# Tuning a nanobody against an Actinomycetota META domain protein

The target is a META domain-containing protein from Actinomycetota, possibly just one domain of it.

Target sequence: MRKIVLSVIASAALFLAGCTNPPVQSFEGKWLLTSATDAQGTWADGVVGATLVTIEDDHISGQICNNWGGDIAITGSTVVVGSLYSTKMACDKPDGIMDLEMRFLDDLSLVTSIELVDGTLHLSGGPVDLEFVSDPTS

Starting nanobody: QVQLQESGGGLVQAGGSLRLSCAVSGITGIPYQTYWYRQAPGKQRELVAIILGSGKTVYADSAKGRFTISRDNTKNTVYLQMDNLKPEDTAVYYCNAAVRSEHYWGQGTQVTVSS

Co-folded model of the target and the binder:
């Protein structure tokens, strides 16, 4: 006769209710660039353009001309941006899009801080300051 | 319960002006962001303008210099003043409010600019 072991694991389901860590801020979503400043000055201000950024599953990505992305690690307001990949297409429209893409990705690689202030996302590091608003259309 | 209602759309000749209104209800004592979007036939919905809770304004390139977003706090109404209208401004215009990280859409108002 085999002994039937009734493992009562009824209390395991309540452990998720005990997740008392306040997930106060989530940076996940789609974000529209509204301001960009770096060591060479402000290059976007008051203009919403082709720079749409997705933050999801510890990953940041988008498409300006090329599909680009990389892993991120967020602890509080500190962010580590991993190596950024990009596809190698050439785009000639709109004018200057390849220069914009390069400048944005170079700036993004310098980011060390992430904050959400009154619905505005701030990515900053050294001379770099990138500001975004949430994109509701996704 | 947050609700948005657009008004002020219609037919206008090129070069003319139109003022859209977005009446916001169900928000008490909290700053909120308001967005204007538009969607032309066969095109993707695109951002036109934003007014932040602080009053800072942001414009798309297509709107800059011709459109002005503003807010009247006494009426809880956000306006989009559209001047020097062109046929390519023809679209359904939508307002959107961001409140406590949640977005709310209005039903849209049609703007038609004839040549």
């Amino acid at each position: 006769m085999r002994k039937i072991v009734l493992s009562v694991i009824a209390s395991a389901a309540l452990f998720l209710a005990g997740c008392t860590n306040p997930p106060v801020q989530s940076f996940e979503g789609k974000w529209l660039l509204t301001s960009a400043t770096d060591a060479q000055g402000t290059w976007a201000d008051g203009v919403v353009g082709a720079t749409l950024v997705t933050i999801e599953d510890d990953h940041i990505s988008g498409q300006i001309c090329n599909n680009w992305g990389g892993d991120i690690a967020i602890t509080g307001s500190t962010v580590v941006v991993g190596s950024l990949y990009s596809t190698k297409m050439a785009c000639d429209k709109p004018d200057g899009i390849m220069d914009l893409e390069m400048r944005f990705l170079d700036d993004l690689s310098l980011v060390t801080s992430i904050e959400l202030v009154d619905g505005t996302l701030h990515l900053s590091g050294g001379p770099v300051d990138l500001e975004f608003v949430s994109d509701p259309t996704s | 319960q947050v609700q948005l209602q657009e008004s002020g759309g219609g037919l206008v000749q090129a070069g003319g002006s139109l003022r859209l209104s977005c009446a916001v209800s169900g928000i008490t004592g909290i700053p909120y962001q308001t967005y204007w979007y538009r969607q032309a036939p066969g095109k993707q919905r695109e951002l036109v303008a934003i007014i932040l809770g602080s009053g800072k304004t942001v414009y798309a390139d297509s709107a800059k210099g011709r459109f002005t977003i503003s807010r009247d706090n006494t009426k809880n109404t956000v306006y989009l003043q559209m001047d020097n209208l062109k046929p390519e401004d023809t679209a359904v215009y939508y307002c959107n409010a961001a409140v406590r990280s949640e977005h709310y859409w209005g039903q849209g108002t049609q703007v038609t600019v004839s040549s």

The site combines target strand residues, including Thr34, Glu131, Val133 and Ser134, with loops around Gly46–Val48, Asp118 and Pro136–Thr137. The nanobody meets it with all three CDRs and with framework residues Tyr37, Leu47 and Trp105. Numbering is sequential along each chain, with no antibody scheme applied.

All structures and binding outcomes here are computed, not measured. Each variant is built on and compared with the current lead, initially the starting nanobody.

## 1. K56Y + N96I

Binder Lys56 forms a salt bridge with target Glu131, and binder Asn96 rests against target Pro136. Predicted affinity falls with these changes, so the starting design stays. The variant has no reliable pose. Losing the charge pair is a plausible cause, but the branched isoleucine could also contribute.

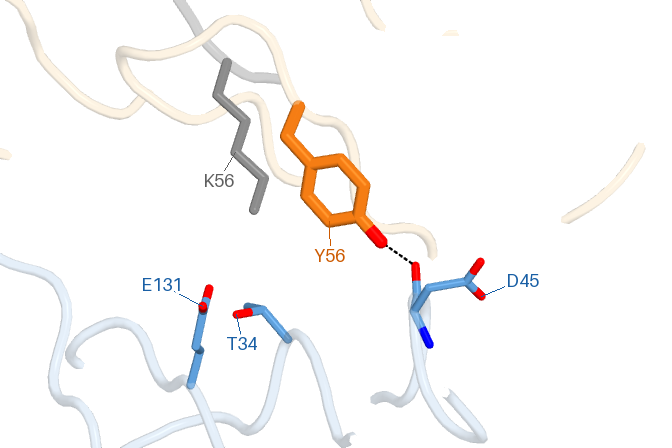
K56Y is shown near target Thr34, Asp45 and Glu131, with the old side chain gray, the new one orange and target residues blue. Each close-up shows one of several predicted models, with close polar atoms joined by dashes; the discussion ignores those that don't recur across predictions.

## 2. Q33N + H103V

Binder Gln33 hydrogen-bonds to the target's Asp118 backbone, while binder His103 bonds to target Ser134 and touches Pro136. The pair is predicted to weaken binding and is dropped. The complex cannot be modelled with confidence. Asparagine has less reach and valine's side chain cannot hydrogen-bond, so both polar links may suffer.

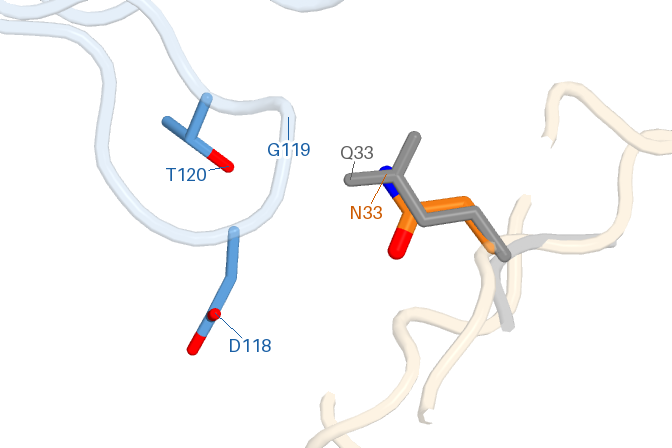
Q33N, laid onto the earlier design's pose, is shown with target Asp118, Gly119 and Thr120.

## 3. Q33Y + Y35S + I50W

Binder Gln33 and Tyr35 bond to the target backbone at Asp118 and Ser134 respectively, and binder Ile50 meets target Val133. Predicted affinity is lower, and the lead is unchanged. No dependable pose emerges. Serine is probably too short to replace tyrosine, and the new aromatic rings may crowd the surface.

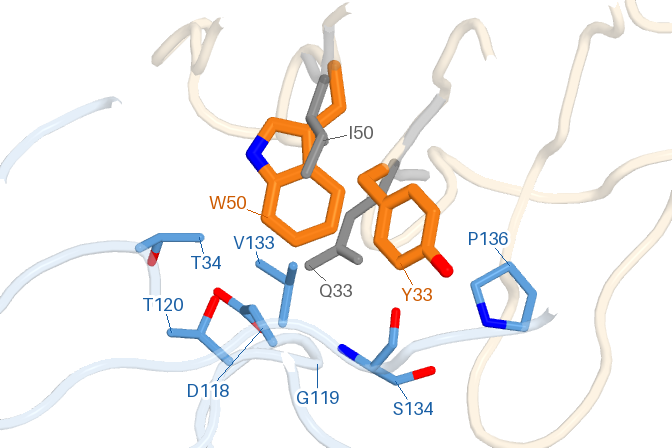
Q33Y and I50W, laid onto the earlier design's pose, appear with target Asp118, Val133 and Ser134.

## 4. I50E + V58I

Binder Ile50 lies against target Val133, and binder Val58 against target Thr34 and Gly46. This variant is less likely to bind, by the model, and is set aside. Its placement is uncertain, but burying a glutamate against a hydrophobic valine could well be costly.

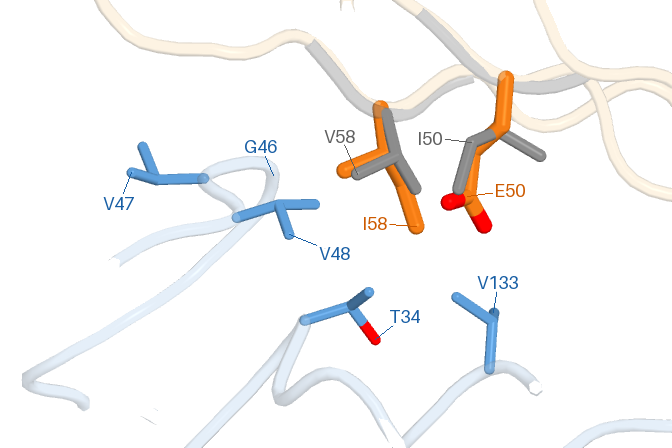
V58I and I50E, laid onto the earlier design's pose, appear with target Thr34, Gly46 and Val133.

## 5. T57A + A98Y

Neither binder Thr57 in CDR2 nor Ala98 in CDR3 has a steady target contact. Predicted affinity rises sharply, and this becomes the current lead.

Tyr98 packs against target Gly119 and Ser134, while Ala57 grazes Gly46. Binder Pro31 gains target Asp118, binder Val58 gains target Val48, and binder Lys56 switches its salt bridge from Glu131 to Asp45. The gain may reflect added packing and a reseated CDR2, so neither change gets sole credit.

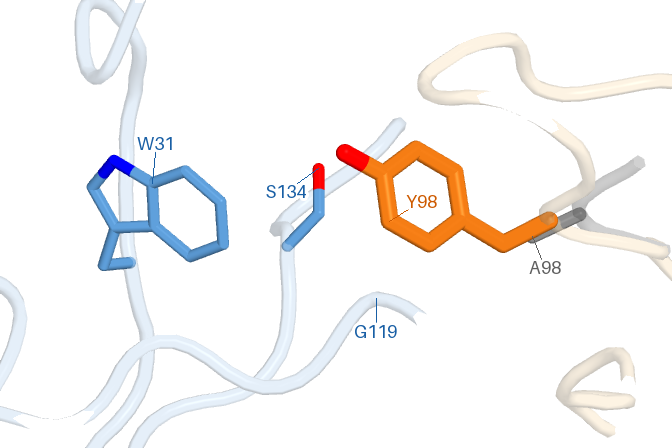
A98Y is shown with target Trp31, Gly119 and Ser134.

## 6. Y59T + S101I

Binder Tyr59 makes backbone-to-backbone hydrogen bonds with target Gly46 and Val48, and binder Ser101 just brushes target Leu116. Predicted affinity drops steeply, so neither change is kept.

Thr59 only grazes target Val47, and Ile101 finds no steady partner. Binder Leu47 and Val58 both lose target Val48, with Leu47 shifting to Val47. CDR2 seems to have slipped off this loop.

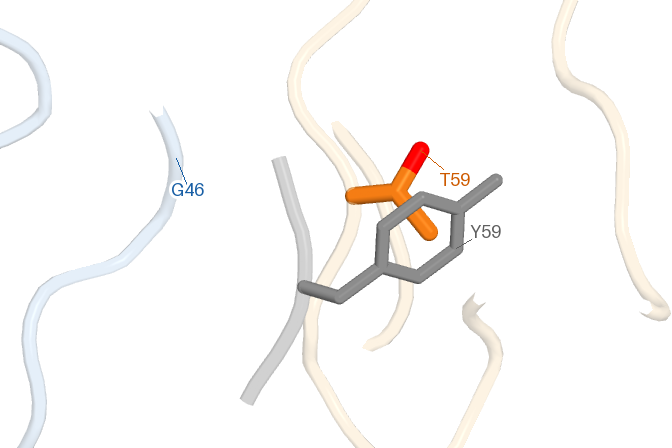
Y59T is shown beside target Gly46.

## 7. N96Q + Y98F

Binder Asn96 touches target Pro136, and binder Tyr98 covers target Gly119 and Ser134. These conservative changes are predicted to weaken binding greatly, and the lead stands. Gln96 and Phe98 keep the same partners, so the contacts do not explain the loss.

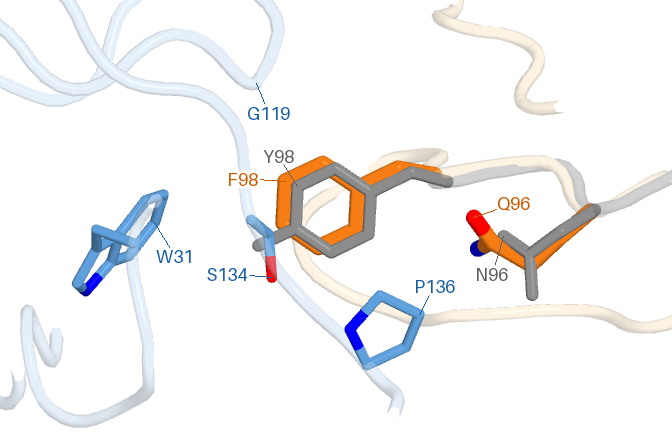
Y98F and N96Q appear with target Trp31, Gly119, Ser134 and Pro136.

## 8. P31N + Y59L + Y98H

Binder Pro31 sits against target Asp118, Tyr59 pairs with the target's Gly46–Val48 backbone, and Tyr98 meets Gly119 and Ser134. Predicted affinity is much lower, and the variant is discarded.

Leu59 preserves the backbone bonds, and binder Tyr37 gains a hydrogen bond to target Asp135. However, Asn31 hardly reaches Asp118, and binder His98 and His103 no longer pack against Ser134. Looser CDR1 and CDR3 packing may outweigh the new bond.

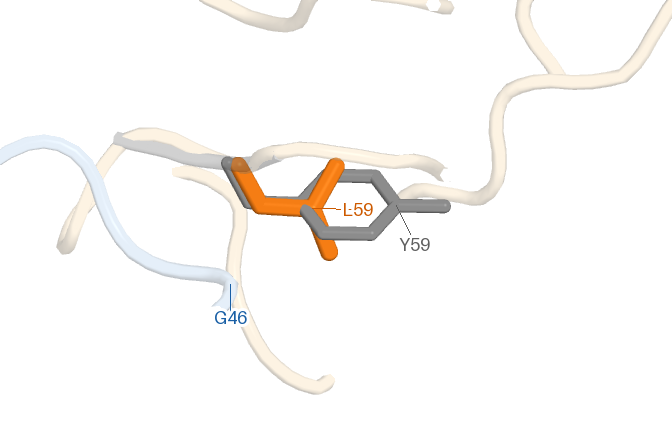
Y59L is shown beside target Gly46.

## 9. I50V + Y59R + Y98W

Binder Ile50 contacts target Val133, Tyr59 bonds to the target's Gly46–Val48 loop, and Tyr98 lies over Gly119 and Ser134. By the model, this variant is far less likely to bind, so the lead holds.

Trp98 adds a contact with target Trp31, and binder Lys56 regains target Glu131. But Val50 loses its partner, and Arg59 merely skims target Val48. The larger ring apparently cannot offset a loosened CDR2.

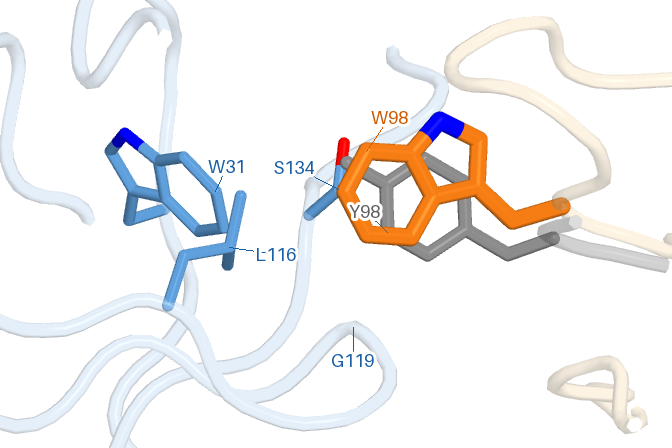
Y98W is shown with target Trp31, Leu116, Gly119 and Ser134.

## 10. V58L + Y59W + H103I

Binder Val58 nestles against target Thr34 and Gly46–Val48, Tyr59 pairs with that loop's backbone, and His103 bonds to target Ser134. Predicted affinity falls a long way, and nothing is carried forward. The pose is unreliable, perhaps because extra bulk disturbs CDR2 while isoleucine removes a CDR3 hydrogen bond.

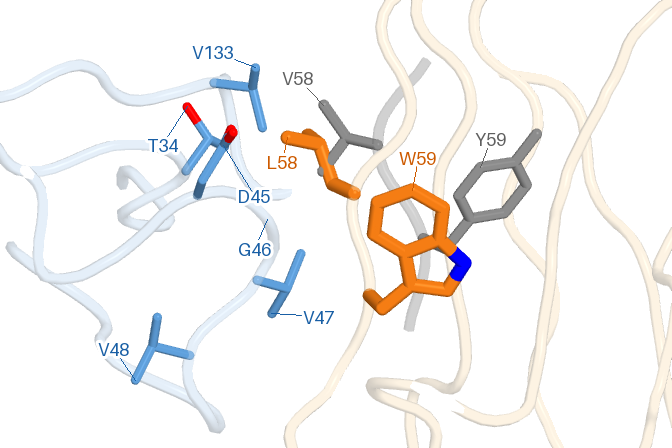
V58L and Y59W appear with target Thr34, Gly46, Val47 and Val48.

## 11. K56V + A57G + Y59M

Binder Lys56 pairs with target Asp45, Ala57 grazes Gly46, and Tyr59 bonds to the Gly46 and Val48 backbone. The combination is predicted to weaken binding substantially and is not adopted.

Val56 and Gly57 make no steady contact, and Met59 only brushes the loop. Losing both the salt bridge and the backbone pairing is the likely cost, possibly worsened by glycine's flexibility.

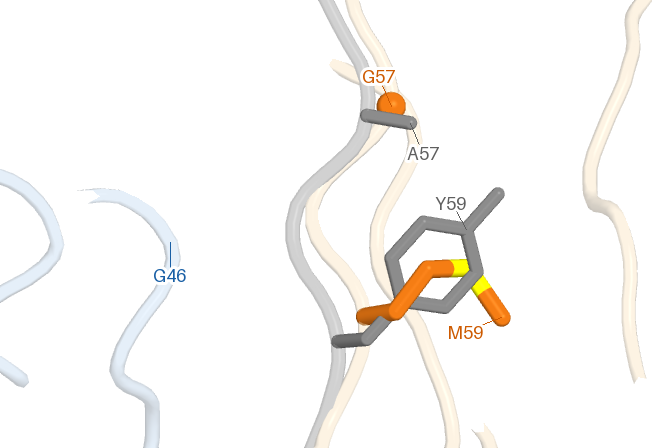
Y59M and A57G are shown near target Gly46.

## 12. P31G + Y35N

Binder Pro31 touches target Asp118, while binder Tyr35 bonds to the target's Ser134 backbone and leans on Pro136. Predicted affinity is far lower, leaving the lead in place. No trustworthy pose is found. Glycine may loosen CDR1, and asparagine lacks tyrosine's reach and packing surface.

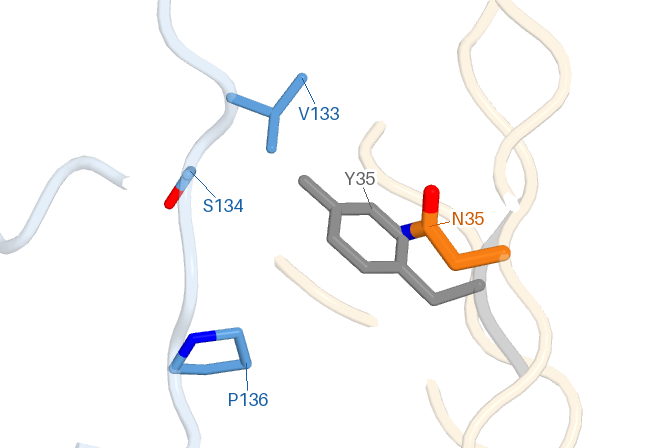
Y35N is shown with target Val133, Ser134 and Pro136.

## 13. G53K

Binder Gly53, in CDR2, has no side chain and no steady target contact. Lysine here is predicted to strengthen binding, and the variant becomes the current lead.

Lys53 packs against target Asp118, where its positive charge probably suits the acidic side chain. CDR1 also rearranges: binder Tyr32 meets Asp118 and Gly119, Pro31 lets go, and Gln33 gains target Val133 while losing its bond to Thr120. The gain belongs to this lone change, though some of it may be indirect.

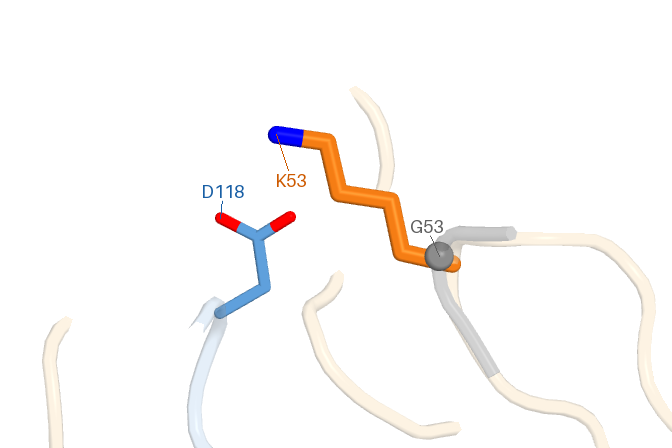
G53K is shown beside target Asp118.

## 14. Q33V + Y98W + H103T

Binder Gln33 now bonds to the target's Gly119 backbone, Tyr98 covers Gly119 and Ser134, and His103 bonds to Ser134 and touches Asp135 and Pro136. Predicted affinity falls heavily, so the G53K lead stays. The model gives no convincing pose. Valine cannot replace glutamine's hydrogen bond, and threonine may be too short to replace histidine's.

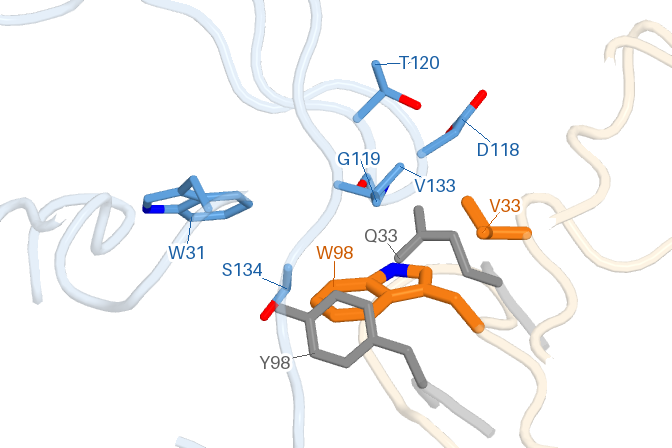
Y98W and Q33V appear with target Trp31, Asp118, Gly119, Val133 and Ser134.

## 15. K56W + N96T + Y98R

Binder Lys56 pairs with target Asp45, Asn96 contacts Pro136, and Tyr98 meets Gly119 and Ser134. The variant is much less likely to bind, by the model, and is dropped. Its pose is too uncertain to read. Removing the salt bridge is again a suspect, though the CDR3 changes may share responsibility.

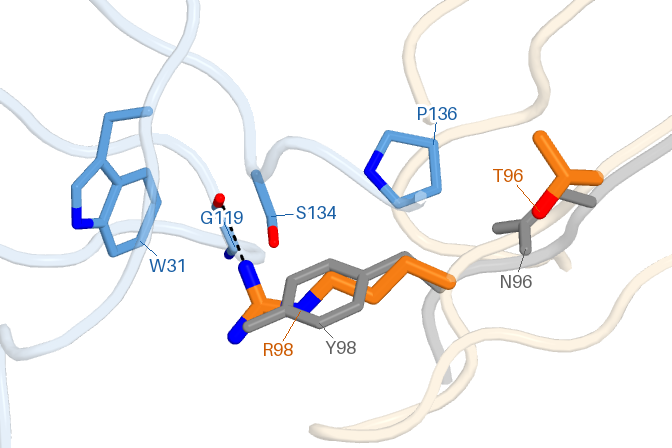
Y98R and N96T appear with target Trp31, Gly119, Ser134 and Pro136.

## 16. Y32D + Y98N + V99I

Binder Tyr32 rests on target Asp118 and Gly119, Tyr98 on Gly119 and Ser134, and Val99 has no steady partner. Predicted affinity is higher, making this the current lead.

Asp32 keeps those contacts but puts a like charge near Asp118. Asn98 only skims its partners, and Ile99 stays clear of the target. Binder Tyr35 gains target Val133, and binder Lys53 now forms a salt bridge with Asp118, which may offset the repulsion. The contacts do not clearly explain the gain, but a ring at 98 appears dispensable here.

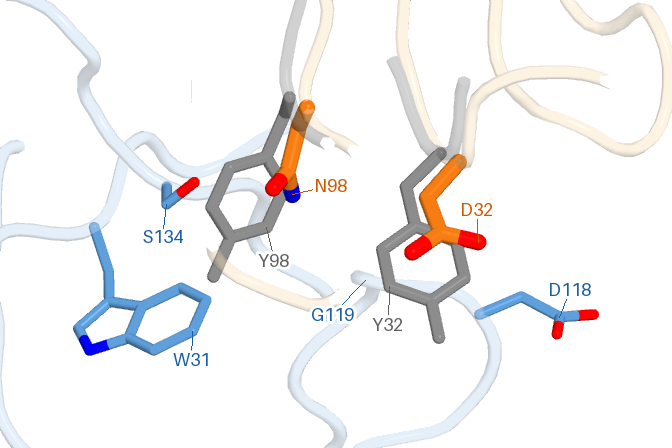
Y32D and Y98N appear with target Trp31, Asp118, Gly119 and Ser134.

## 17. Q33N + I50L + K53G

Binder Gln33 bonds to the target's Asp118 backbone and touches Gly119 and Val133. Binder Ile50 lightly contacts target Val48 and Val133, and Lys53 pairs with Asp118. Predicted affinity falls, and the lead is retained.

Asn33 bonds to the Gly119 backbone and Leu50 packs against Val133, but Gly53 makes no steady contact. Losing the lysine is a likely contributor, consistent with variant 13.

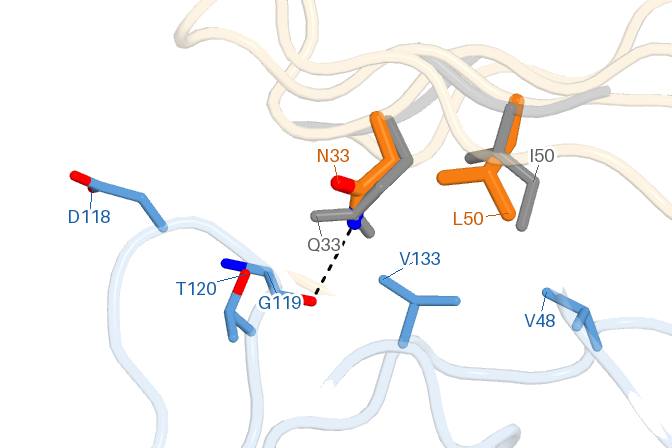
Q33N and I50L appear with target Val48, Asp118, Gly119 and Val133.

## The best design

Variant 16 is best overall, carrying Y32D + G53K + T57A + A98N + V99I. Its interface is confidently modelled, and its predicted affinity is far above the starting nanobody's.

Final sequence: QVQLQESGGGLVQAGGSLRLSCAVSGITGIPDQTYWYRQAPGKQRELVAIILKSGKAVYADSAKGRFTISRDNTKNTVYLQMDNLKPEDTAVYYCNANIRSEHYWGQGTQVTVSS

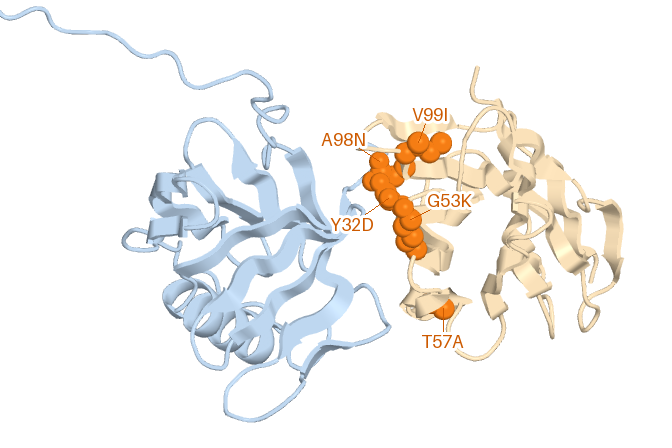
The whole final complex is shown with the target pale blue, the binder pale orange and side chains that differ from the start as orange spheres.

## What this target wants

The predictions favor positive charges facing the target's acidic residues: binder Lys53 at Asp118 and Lys56 at Asp45. Only Lys53 is supported by a single change, so the other preferences are more tentative.

They also favor polar side chains with enough reach, with binder Gln33 bonding to the target's Asp118 backbone and Tyr35 and His103 to Ser134. Binder Tyr37, Asn96 and Trp105 pack around target Pro136. At the target's Gly46–Val48 loop, the preferred arrangement is a compact hydrophobic Val58 and backbone pairing from Tyr59, flanked by binder Leu47 and Lys64.

Position 98 depends on context, since tyrosine and asparagine each appear in an improved design. The predictions argue against removing either lysine, shortening the hydrogen-bonding side chains at 33, 35 and 103, or replacing Tyr59, even though its bonds come from the backbone.